The starting design is a nanobody of 124 residues, modelled against a largely helical, acidic patch of nitrogen regulatory protein P-II 1.

Starting nanobody: QVQLVESGGGLVQAGDSLRLACAASGITSSLRRMGWFRQAPGKEREYIARIGTRFGFTYYADSVKGRYTISRDNAKNTAYLQMNSLKPEDTANYYCAASTVGRYSTDAESYQYWGQGTQVTVSS

Target: MKKVEAIIKPFKLEDVKEALSEVGVEGMTVVEVKGFGRQKGHTEIYRGSEYTVDFLPKVKIEVVVEDSRSETVVDAIVKAANTGKIGDGKVFVSDVLEAVRIRTGERGSDAVSGS

Predicted complex (target, then binder):
């Protein structure tokens, strides 16, 4: 199993949800986060020095899928989240050693299928 | 309401190619996916392929993967099924289907709108 985590611009959330729907993703978790990177925050002046102001709002989407589906999910997220500008975000893929459905105790791929 | 009209069926020889079209009309902005099913005489309706209407992601049944290609012309609200290397076992009535729900399913019950079907007959 693979966990696909995407950090994206907040206004792209609906586009990414639609693309994931098109590739048959049944469930996802969304987390509101703040990010700092090449898309720096607003520039402000404080005590005569110029500073980059704060982290920017981002959204993290988490999806767990079978290994065979991970590439398709990554492609869907990238296509939908891309504006071509700095700050489009990143997608991370990691191994999931175990999944357990809390309601039923189902394990492995059975815990993530049909939920 | 959405209306679906298939075209392009016919009689062909084994090894030939054929292109089916499915024109959607009515309130088509609500459609999230379009797909193709087929039904041979005496058999269950079989899922073939589908395409998402916004991002164009596709999914194929294993039985046709590599031989069939689904595509869509967004301006015409038309889905196409290019069928290559046709075999006699591809003989069936081919149905276009569409859904306002984006959730993935290969089940016929997940599609709300259906065309009348177009017959494809592949002779040896």
């Amino acid at each position: 199993m693979k966990k696909v985590e995407a950090i994206i611009k907040p206004f792209k959330l609906e586009d990414v949800k639609e693309a994931l729907s098109e590739v048959g993703v049944e469930g996802m978790t969304v987390v509101e986060v703040k990010g700092f990177g090449r898309q720096k925050g607003h520039t402000e002046i404080y005590r005569g020095s110029e500073y980059t102001v704060d982290f920017l709002p981002k959204v993290k989407i988490e999806v767990v899928v079978e290994d065979s589906r991970s590439e398709t999910v990554v492609d869907a997220i990238v296509k939908a989240a891309n504006t071509g500008k700095i700050g489009d975000g990143k997608v991370f893929v990691s191994d999931v050693l175990e999944a357990v459905r809390i309601r039923t105790g189902e394990r492995g791929s059975d815990a993530v299928s049909g939920s | 309401q959405v209306q679906l009209v298939e075209s392009g069926g016919g009689l062909v020889q084994a090894g030939d190619s054929l292109r089916l079209a499915c024109a959607a009309s009515g309130i088509t902005s609500s459609l999230r996916r379009m797909g193709w099913f087929r039904q041979a005489p005496g058999k269950e309706r079989e899922y073939i392929a589908r395409i998402g209407t916004r991002f164009g992601f596709t999914y194929y049944a294993d039985s046709v993967k590599g031989r069939y290609t689904i595509s869509r012309d967004n301006a015409k609200n038309t889905a196409y099924l290019q069928m290559n290397s046709l075999k006699p076992e591809d003989t069936a009535n081919y149905y276009c289907a569409a859904s306002t729900v984006g959730r993935y399913s290969t089940d016929a019950e997940s599609y709300q709108y259906w065309g009348q079907g177009t017959q494809v007959t592949v002779s040896s």

Every structure and outcome here comes from computational prediction, with nothing measured. Residues are numbered sequentially along each chain, not by an antibody convention.

The binder's CDR2 loop sits at the centre. Its Phe55 lies against target Asp15, Glu18, Ala19, Glu22 and Ala80, and its Phe57 against target Glu22, Val23, Asp75, Ala76 and Lys79. The binder backbone from Arg54 to Phe57 hydrogen-bonds to target Glu22, whose own backbone bonds to binder Arg50. Binder Arg32, Arg54 and Arg103 form salt bridges with target Glu18, Asp15 and Glu26, respectively. In CDR3, the Gly102 backbone bonds to target Ser21, and Tyr104 rests on target Gly24.

This design is the first reference, and any variant that improves on the reference replaces it.

## Trial 1: G102T

In which direction does G102T push predicted binding?

Result: Nowhere appreciable, so the reference stays.

Threonine keeps glycine's backbone hydrogen bond to target Ser21 and adds contact with target Glu18, which also gains a salt bridge from binder Arg54. The contacts do not explain why these additions bring no benefit.

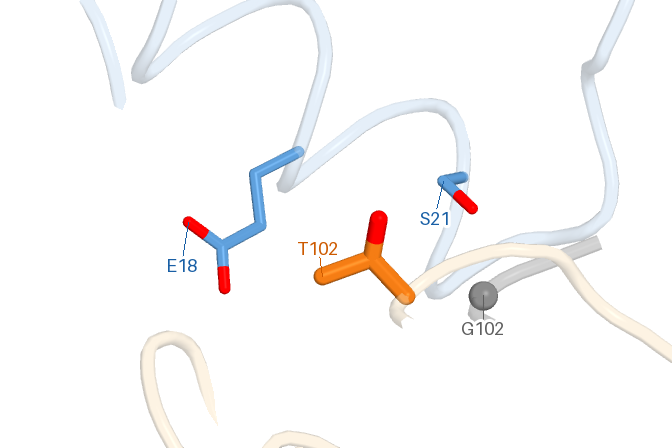
G102T beside target Glu18 and Ser21, with the old side chain gray, the new one orange and target residues blue. Only one of the repeated predictions is pictured each time, with dashes for its possible hydrogen bonds; only those that persist from model to model count as bonds in the text.

## Trial 2: R32H/R50E/R54K/F57R

Were the binder to carry R32H/R50E/R54K/F57R, how would it fare?

Result: Likely far worse than the reference.

No reliable bound arrangement emerges. The edits replace arginines that engage target Asp15, Glu18 and Glu22, along with the ring on target Val23 and Ala76. Both charge pairing and packing may suffer, but no single edit can be blamed.

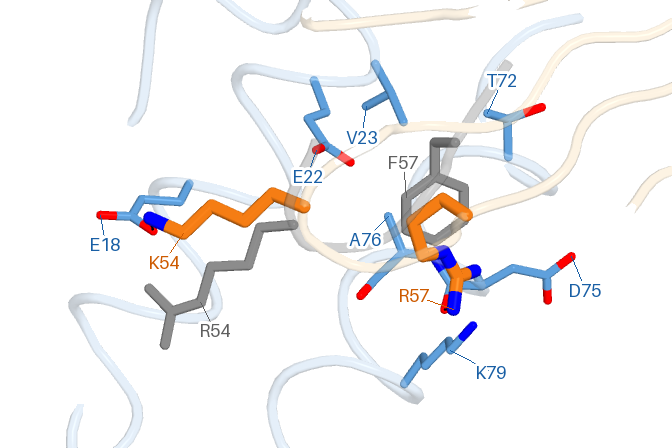
F57R and R54K with target residues including Glu18, Glu22, Val23 and Lys79.

## Trial 3: G102D

What is the binding outcome of G102D?

Result: Impaired binding is predicted.

Aspartate retains the backbone bond to target Ser21, adds another hydrogen bond to it and touches target Glu22. It also brings a negative charge close to target Glu18, and that repulsion plausibly outweighs the added contacts.

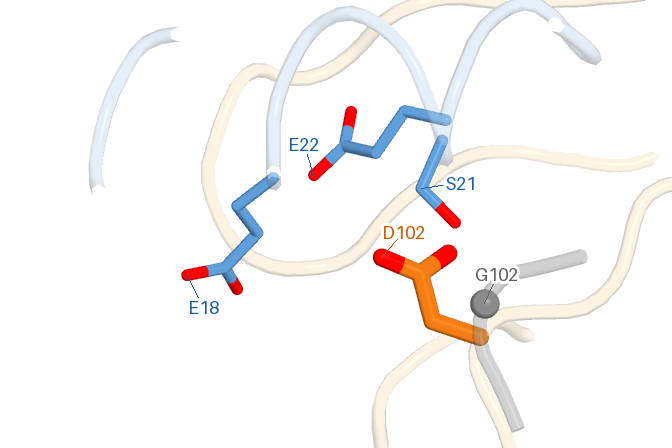
G102D with target Glu18, Ser21 and Glu22.

## Trial 4: F55L

Which way does F55L move predicted binding?

Result: Sharply downward.

Phenylalanine spans the target surface from Asp15 and Ala19 to Ala80, whereas the leucine variant cannot be placed with confidence. Leucine is also hydrophobic, which suggests that this site needs the ring's breadth and flat shape.

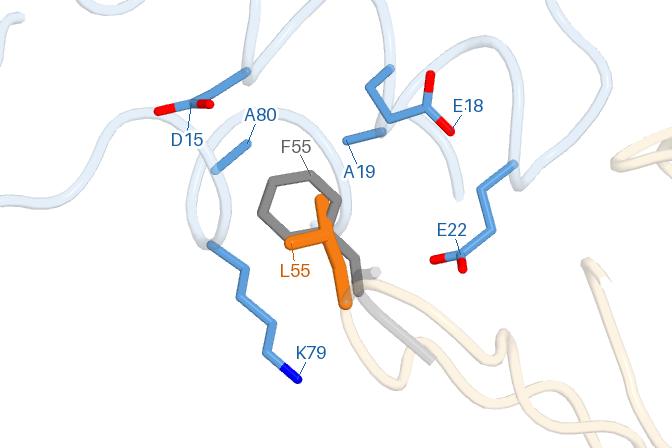
F55L among target Asp15, Glu18, Ala19, Glu22, Lys79 and Ala80.

## Trial 5: Y104D

How would a binder carrying Y104D fare?

Result: Likely worse than the reference.

Aspartate touches target Gly24 just as tyrosine does, so the contacts alone give no explanation. A short, negative side chain may be a poor match for this acidic face.

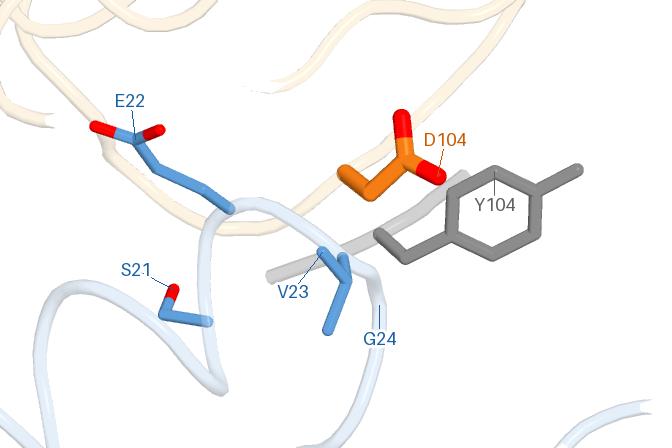
Y104D beside target Ser21, Glu22, Val23 and Gly24.

## Trial 6: F57E

How is the effect of F57E best described?

Result: Severely impaired binding, by prediction.

The ring covering target Val23 and Ala76 is gone, and no dependable complex emerges. Glutamate would put a charge on that nonpolar surface, near target Glu22 and Asp75, a likely source of trouble.

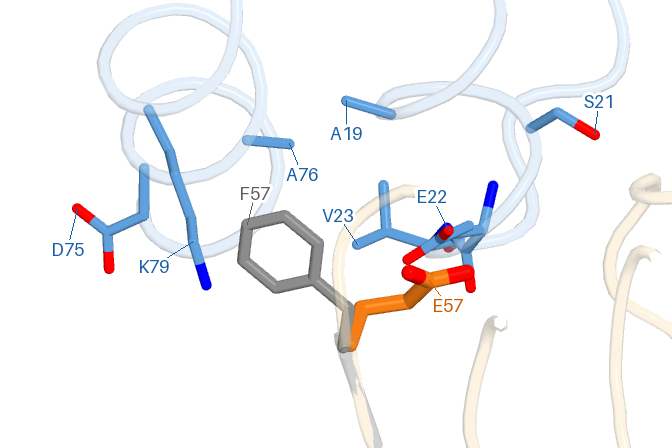
F57E laid onto the earlier design's pose, near target Glu22, Val23, Asp75 and Ala76.

## Trial 7: Y104L

In which direction does Y104L push predicted binding?

Result: Upward, and Y104L enters the reference.

Where tyrosine rests only on target Gly24, leucine also reaches target Val23, and its backbone bonds to that of target Ser21. Binder Gly102 loses its bond to that serine, while binder Arg54 gains a salt bridge with target Glu18. A compact hydrophobic side chain may let CDR3 settle more snugly at the helix end.

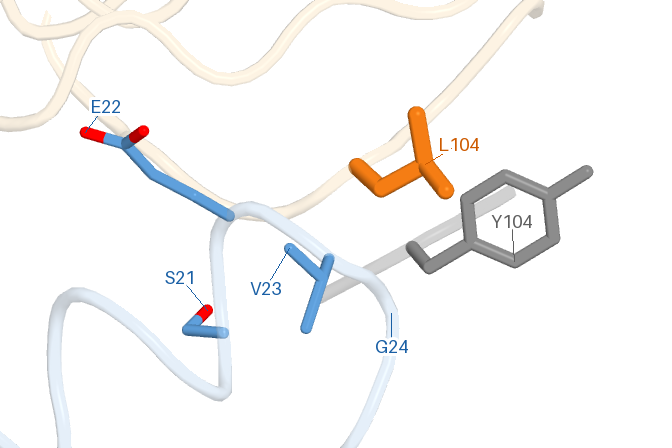
Y104L beside target Ser21, Glu22, Val23 and Gly24.

## Trial 8: F57Y

Were the binder to carry F57Y, how would it compare?

Result: Likely worse than the reference.

Tyrosine preserves the contacts with target Glu22, Val23 and Ala76 but gives up those with Asp75 and Lys79. Its only addition is a hydroxyl, so the ring probably shifts to make room for that polar group.

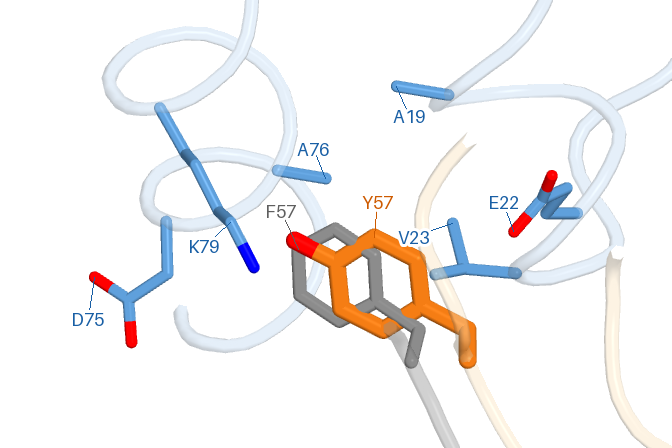
F57Y among target Ala19, Glu22, Val23, Asp75, Ala76 and Lys79.

## Trial 9: R32N

What does R32N do to binding?

Result: It greatly impairs predicted binding.

This CDR1 position trades a salt bridge with target Glu18 for a hydrogen bond to target Ser21. Binder Leu104 loses its backbone bond to that serine while gaining contact with target Arg69, and binder Arg103 leaves target Glu26. A neutral amide appears to be a poor substitute for the charge pair.

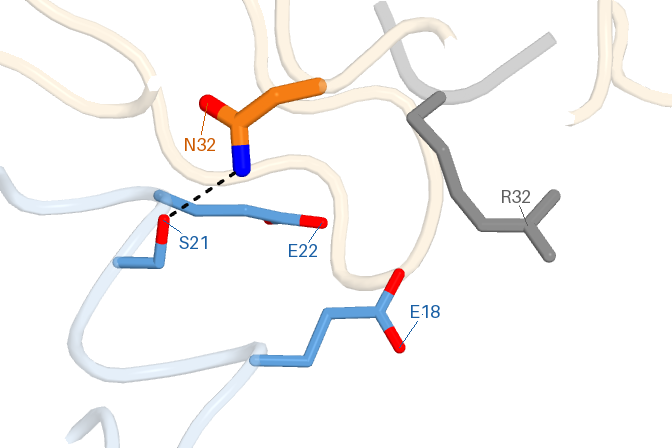
R32N with target Glu18, Ser21 and Glu22.

## Trial 10: G102A

Where does G102A take predicted binding?

Result: Upward, so G102A joins Y104L in the reference.

Glycine at this stage only grazes target Ser21 and Glu22, whereas alanine sits against target Glu18. A methyl group may fill the space without aspartate's charge or threonine's polar bulk, although both of those were tried before Y104L.

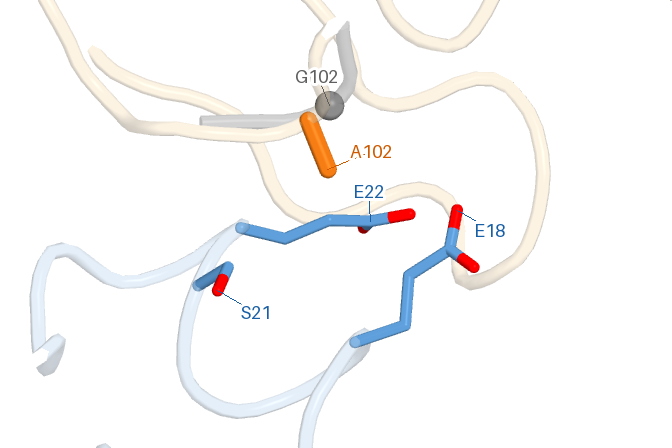
G102A with target Glu18, Ser21 and Glu22.

## Trial 11: F57Y

With binder Ala102 in place, how would F57Y fare?

Result: Likely worse than the reference.

Tyrosine again loses touch with target Asp75 and Lys79. In addition, binder Phe55 loses its backbone bond to target Lys79, and binder Arg103 its contact with target Glu26. The same result in both backgrounds suggests that the hydroxyl itself fits poorly.

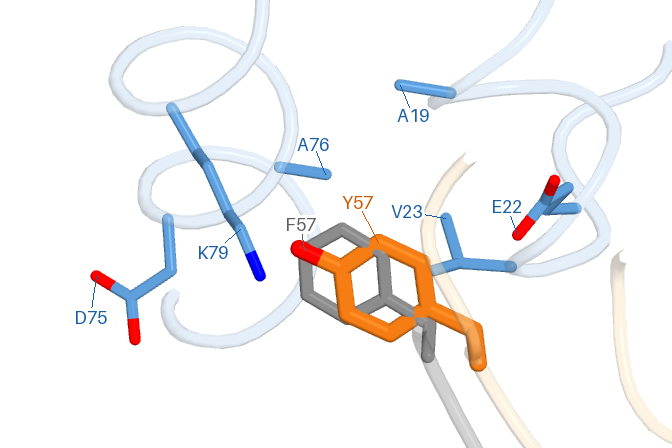
F57Y near target Glu22, Val23, Asp75, Ala76 and Lys79.

## Trial 12: G52N/F55Y/F57N/L104H

What is the binding outcome of G52N/F55Y/F57N/L104H?

Result: Heavily impaired binding is expected.

The variant has no trustworthy placement. Both CDR2 phenylalanines and binder Leu104 become more polar, while binder Gly52, which only brushes target Glu22, gains a side chain. Lost hydrophobic packing is plausible, but the effects cannot be separated.

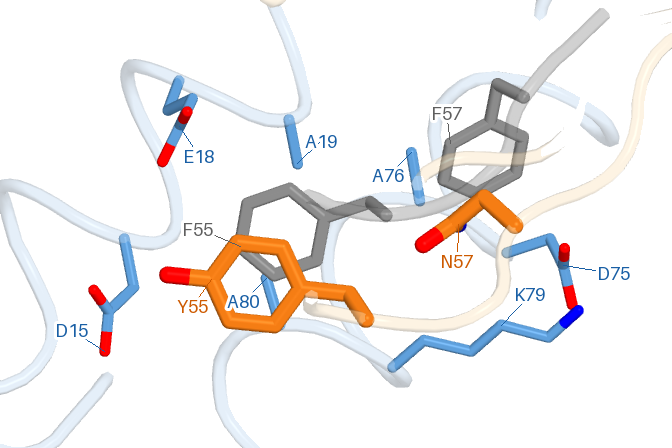
F55Y and F57N with target residues including Asp15, Ala19, Ala76 and Ala80.

## Trial 13: F55E

In which direction does F55E push predicted binding?

Result: Steeply downward.

Glutamate replaces a ring lying among target Asp15, Glu18 and Glu22, and the bound position becomes uncertain. Repulsion from those acids probably compounds the loss of packing on target Ala19 and Ala80.

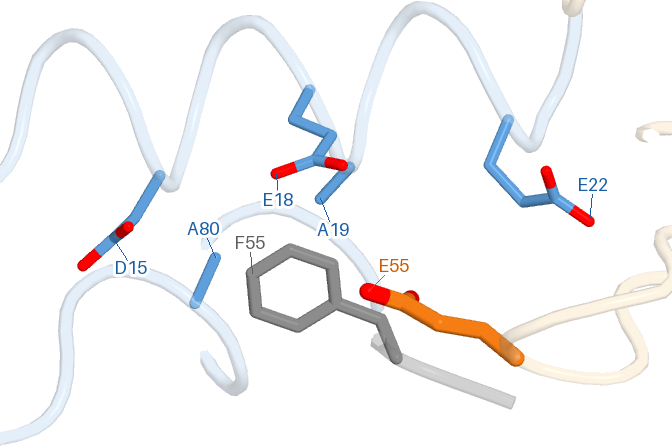
F55E among target Asp15, Glu18, Ala19, Glu22 and Ala80.

## Trial 14: F55K

Were the binder to carry the opposite charge, with F55K, how would it fare?

Result: Likely far worse than the reference.

Lysine could in principle pair with the target's nearby acids, yet no convincing complex appears. With leucine and glutamate also failing, the simplest reading is that binder position 55 depends on its ring.

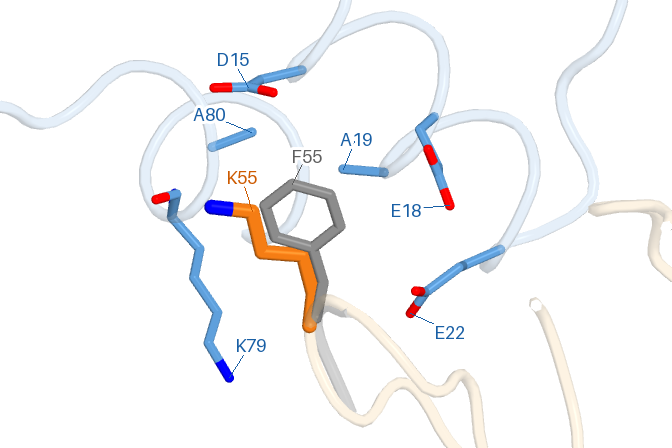
F55K laid onto the earlier design's pose, near target Asp15, Glu18, Ala19 and Glu22.

## Trial 15: R32T/G56P/F57Y/R103H

How is the effect of R32T/G56P/F57Y/R103H best described?

Result: A large predicted loss of binding.

The arginines facing target Glu18 and Glu26 are removed, and proline at binder position 56 lacks the backbone NH with which glycine can bond to target Glu22. F57Y is already unfavorable alone. The new contacts cannot be read reliably, and each edit's share is unknown.

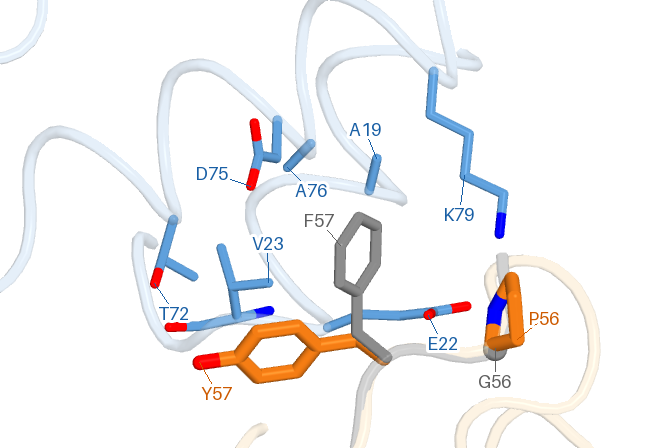
F57Y and G56P laid onto the earlier design's pose, near target Glu22, Val23, Ala76 and Lys79.

## Trial 16: R54S

Which way does R54S move predicted binding?

Result: Far downward.

Arginine forms salt bridges with target Asp15 and Glu18. Serine still touches Glu18, hydrogen-bonds to it and keeps the backbone bond to target Glu22, but the bridges vanish, as does binder Ala102's contact with Glu18. Reach and positive charge seem to matter here.

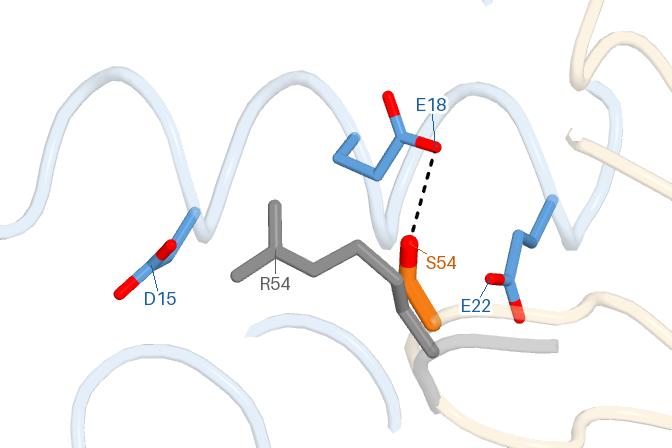
R54S with target Asp15, Glu18 and Glu22.

## Trial 17: R32V/G56L/F57W/A102G

How would a binder carrying R32V/G56L/F57W/A102G fare?

Result: Likely much worse than the reference.

Binder positions 32 and 102 lose the side chains that meet target Glu18, while positions 56 and 57 grow bulkier beside target Glu22. Crowding may add to the lost salt bridge, but without a credible bound structure the cause stays open.

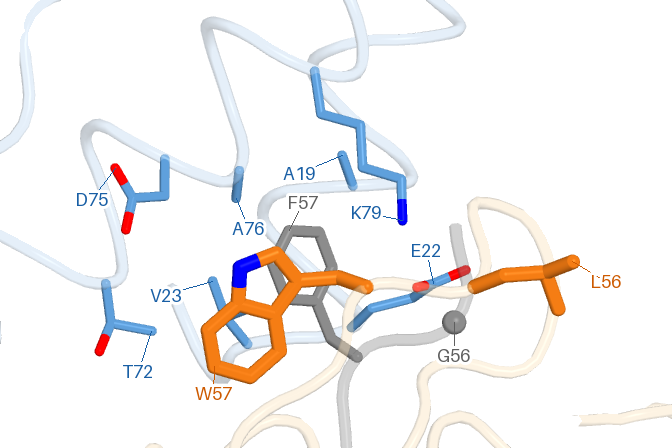
F57W and G56L with target residues including Ala19, Glu22, Val23 and Ala76.

## Trial 18: R54K/F57Q/R103S/L104D

What does R54K/F57Q/R103S/L104D do to binding?

Result: It strongly impairs predicted binding.

How this variant would sit is unresolved. It gives up the hydrophobic side chains on target Val23 and the arginine at target Glu26, while adding an acid. Lysine preserves the charge at binder position 54, but whether it can replace arginine is never tested alone.

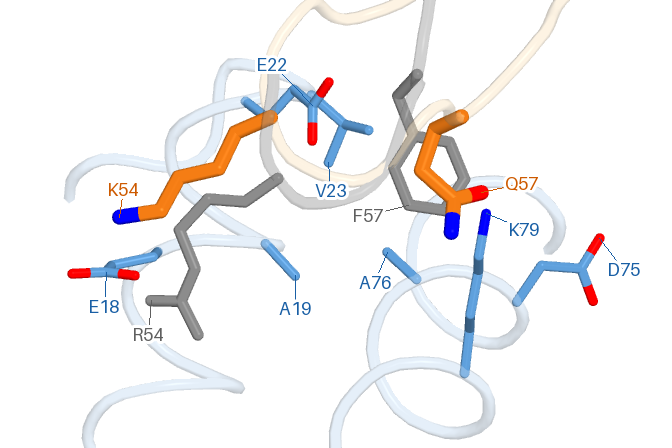
F57Q and R54K with target residues including Glu18, Glu22, Val23 and Lys79.

## Trial 19: R33A/V101S/L104R/Q112N

In which direction does R33A/V101S/L104R/Q112N push predicted binding?

Result: Upward, and all four edits are kept.

Binder Arg104 retains leucine's packing on target Val23 and Gly24 and its backbone bond to target Ser21. It adds a hydrogen bond to the Val23 backbone, though it lies near the like charge of target Arg69. The backbone of target Glu22 gains a bond with binder Ala102 and loses the one with binder Arg50.

Arginine's long stem and polar tip may suit this helix end. Binder positions 33, 101 and 112 make no persistent target contact before or after, but could shape the loops, so the credit belongs to the set.

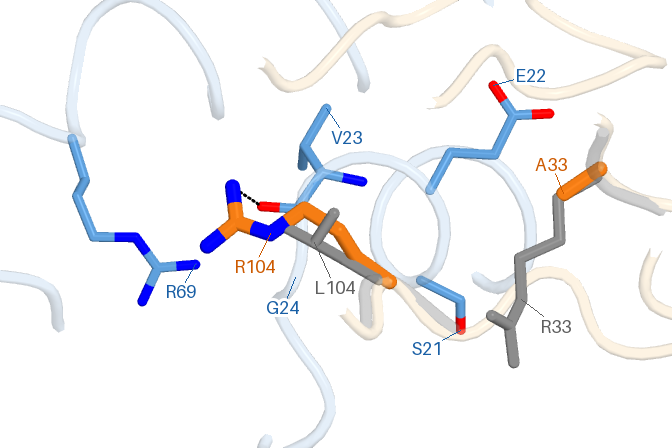
L104R and R33A with target Ser21, Glu22, Val23, Gly24 and Arg69.

## What this target wants

The best design carries R33A/V101S/G102A/Y104R/Q112N relative to the start. It is predicted to bind far better, with a confidently modelled interface.

Final nanobody: QVQLVESGGGLVQAGDSLRLACAASGITSSLRAMGWFRQAPGKEREYIARIGTRFGFTYYADSVKGRYTISRDNAKNTAYLQMNSLKPEDTANYYCAASTSARRSTDAESYNYWGQGTQVTVSS

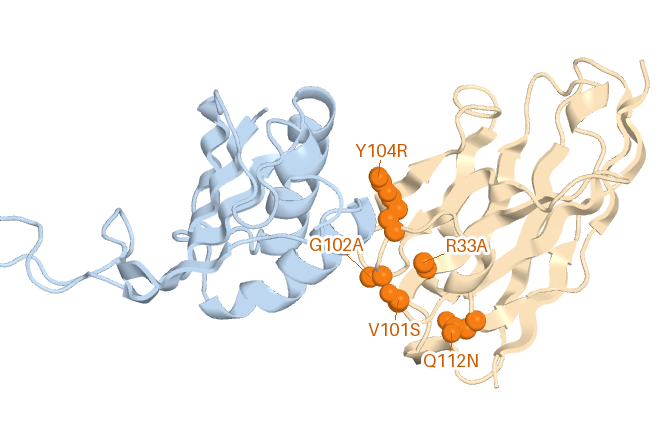
The whole final complex, with the target pale blue, the binder pale orange and side chains that differ from the start as orange spheres.

The predictions favor phenylalanine at binder positions 55 and 57, covering the target's helices while the surrounding backbone, including Gly56, bonds to target Glu22. They also favor arginine at binder positions 32 and 54, both pairing with target Glu18 and the latter with target Asp15 too.

CDR3 offers more room for change. The predictions prefer a small alanine at 102 and, at 104, a side chain that reaches target Val23: leucine, or arginine with its accompanying edits.

They argue against acids at binder positions 55, 57, 102 and 104, against trading the salt bridges at 32 and 54 for short neutral side chains, and against even conservative changes to the central rings, such as leucine at 55 or tyrosine at 57.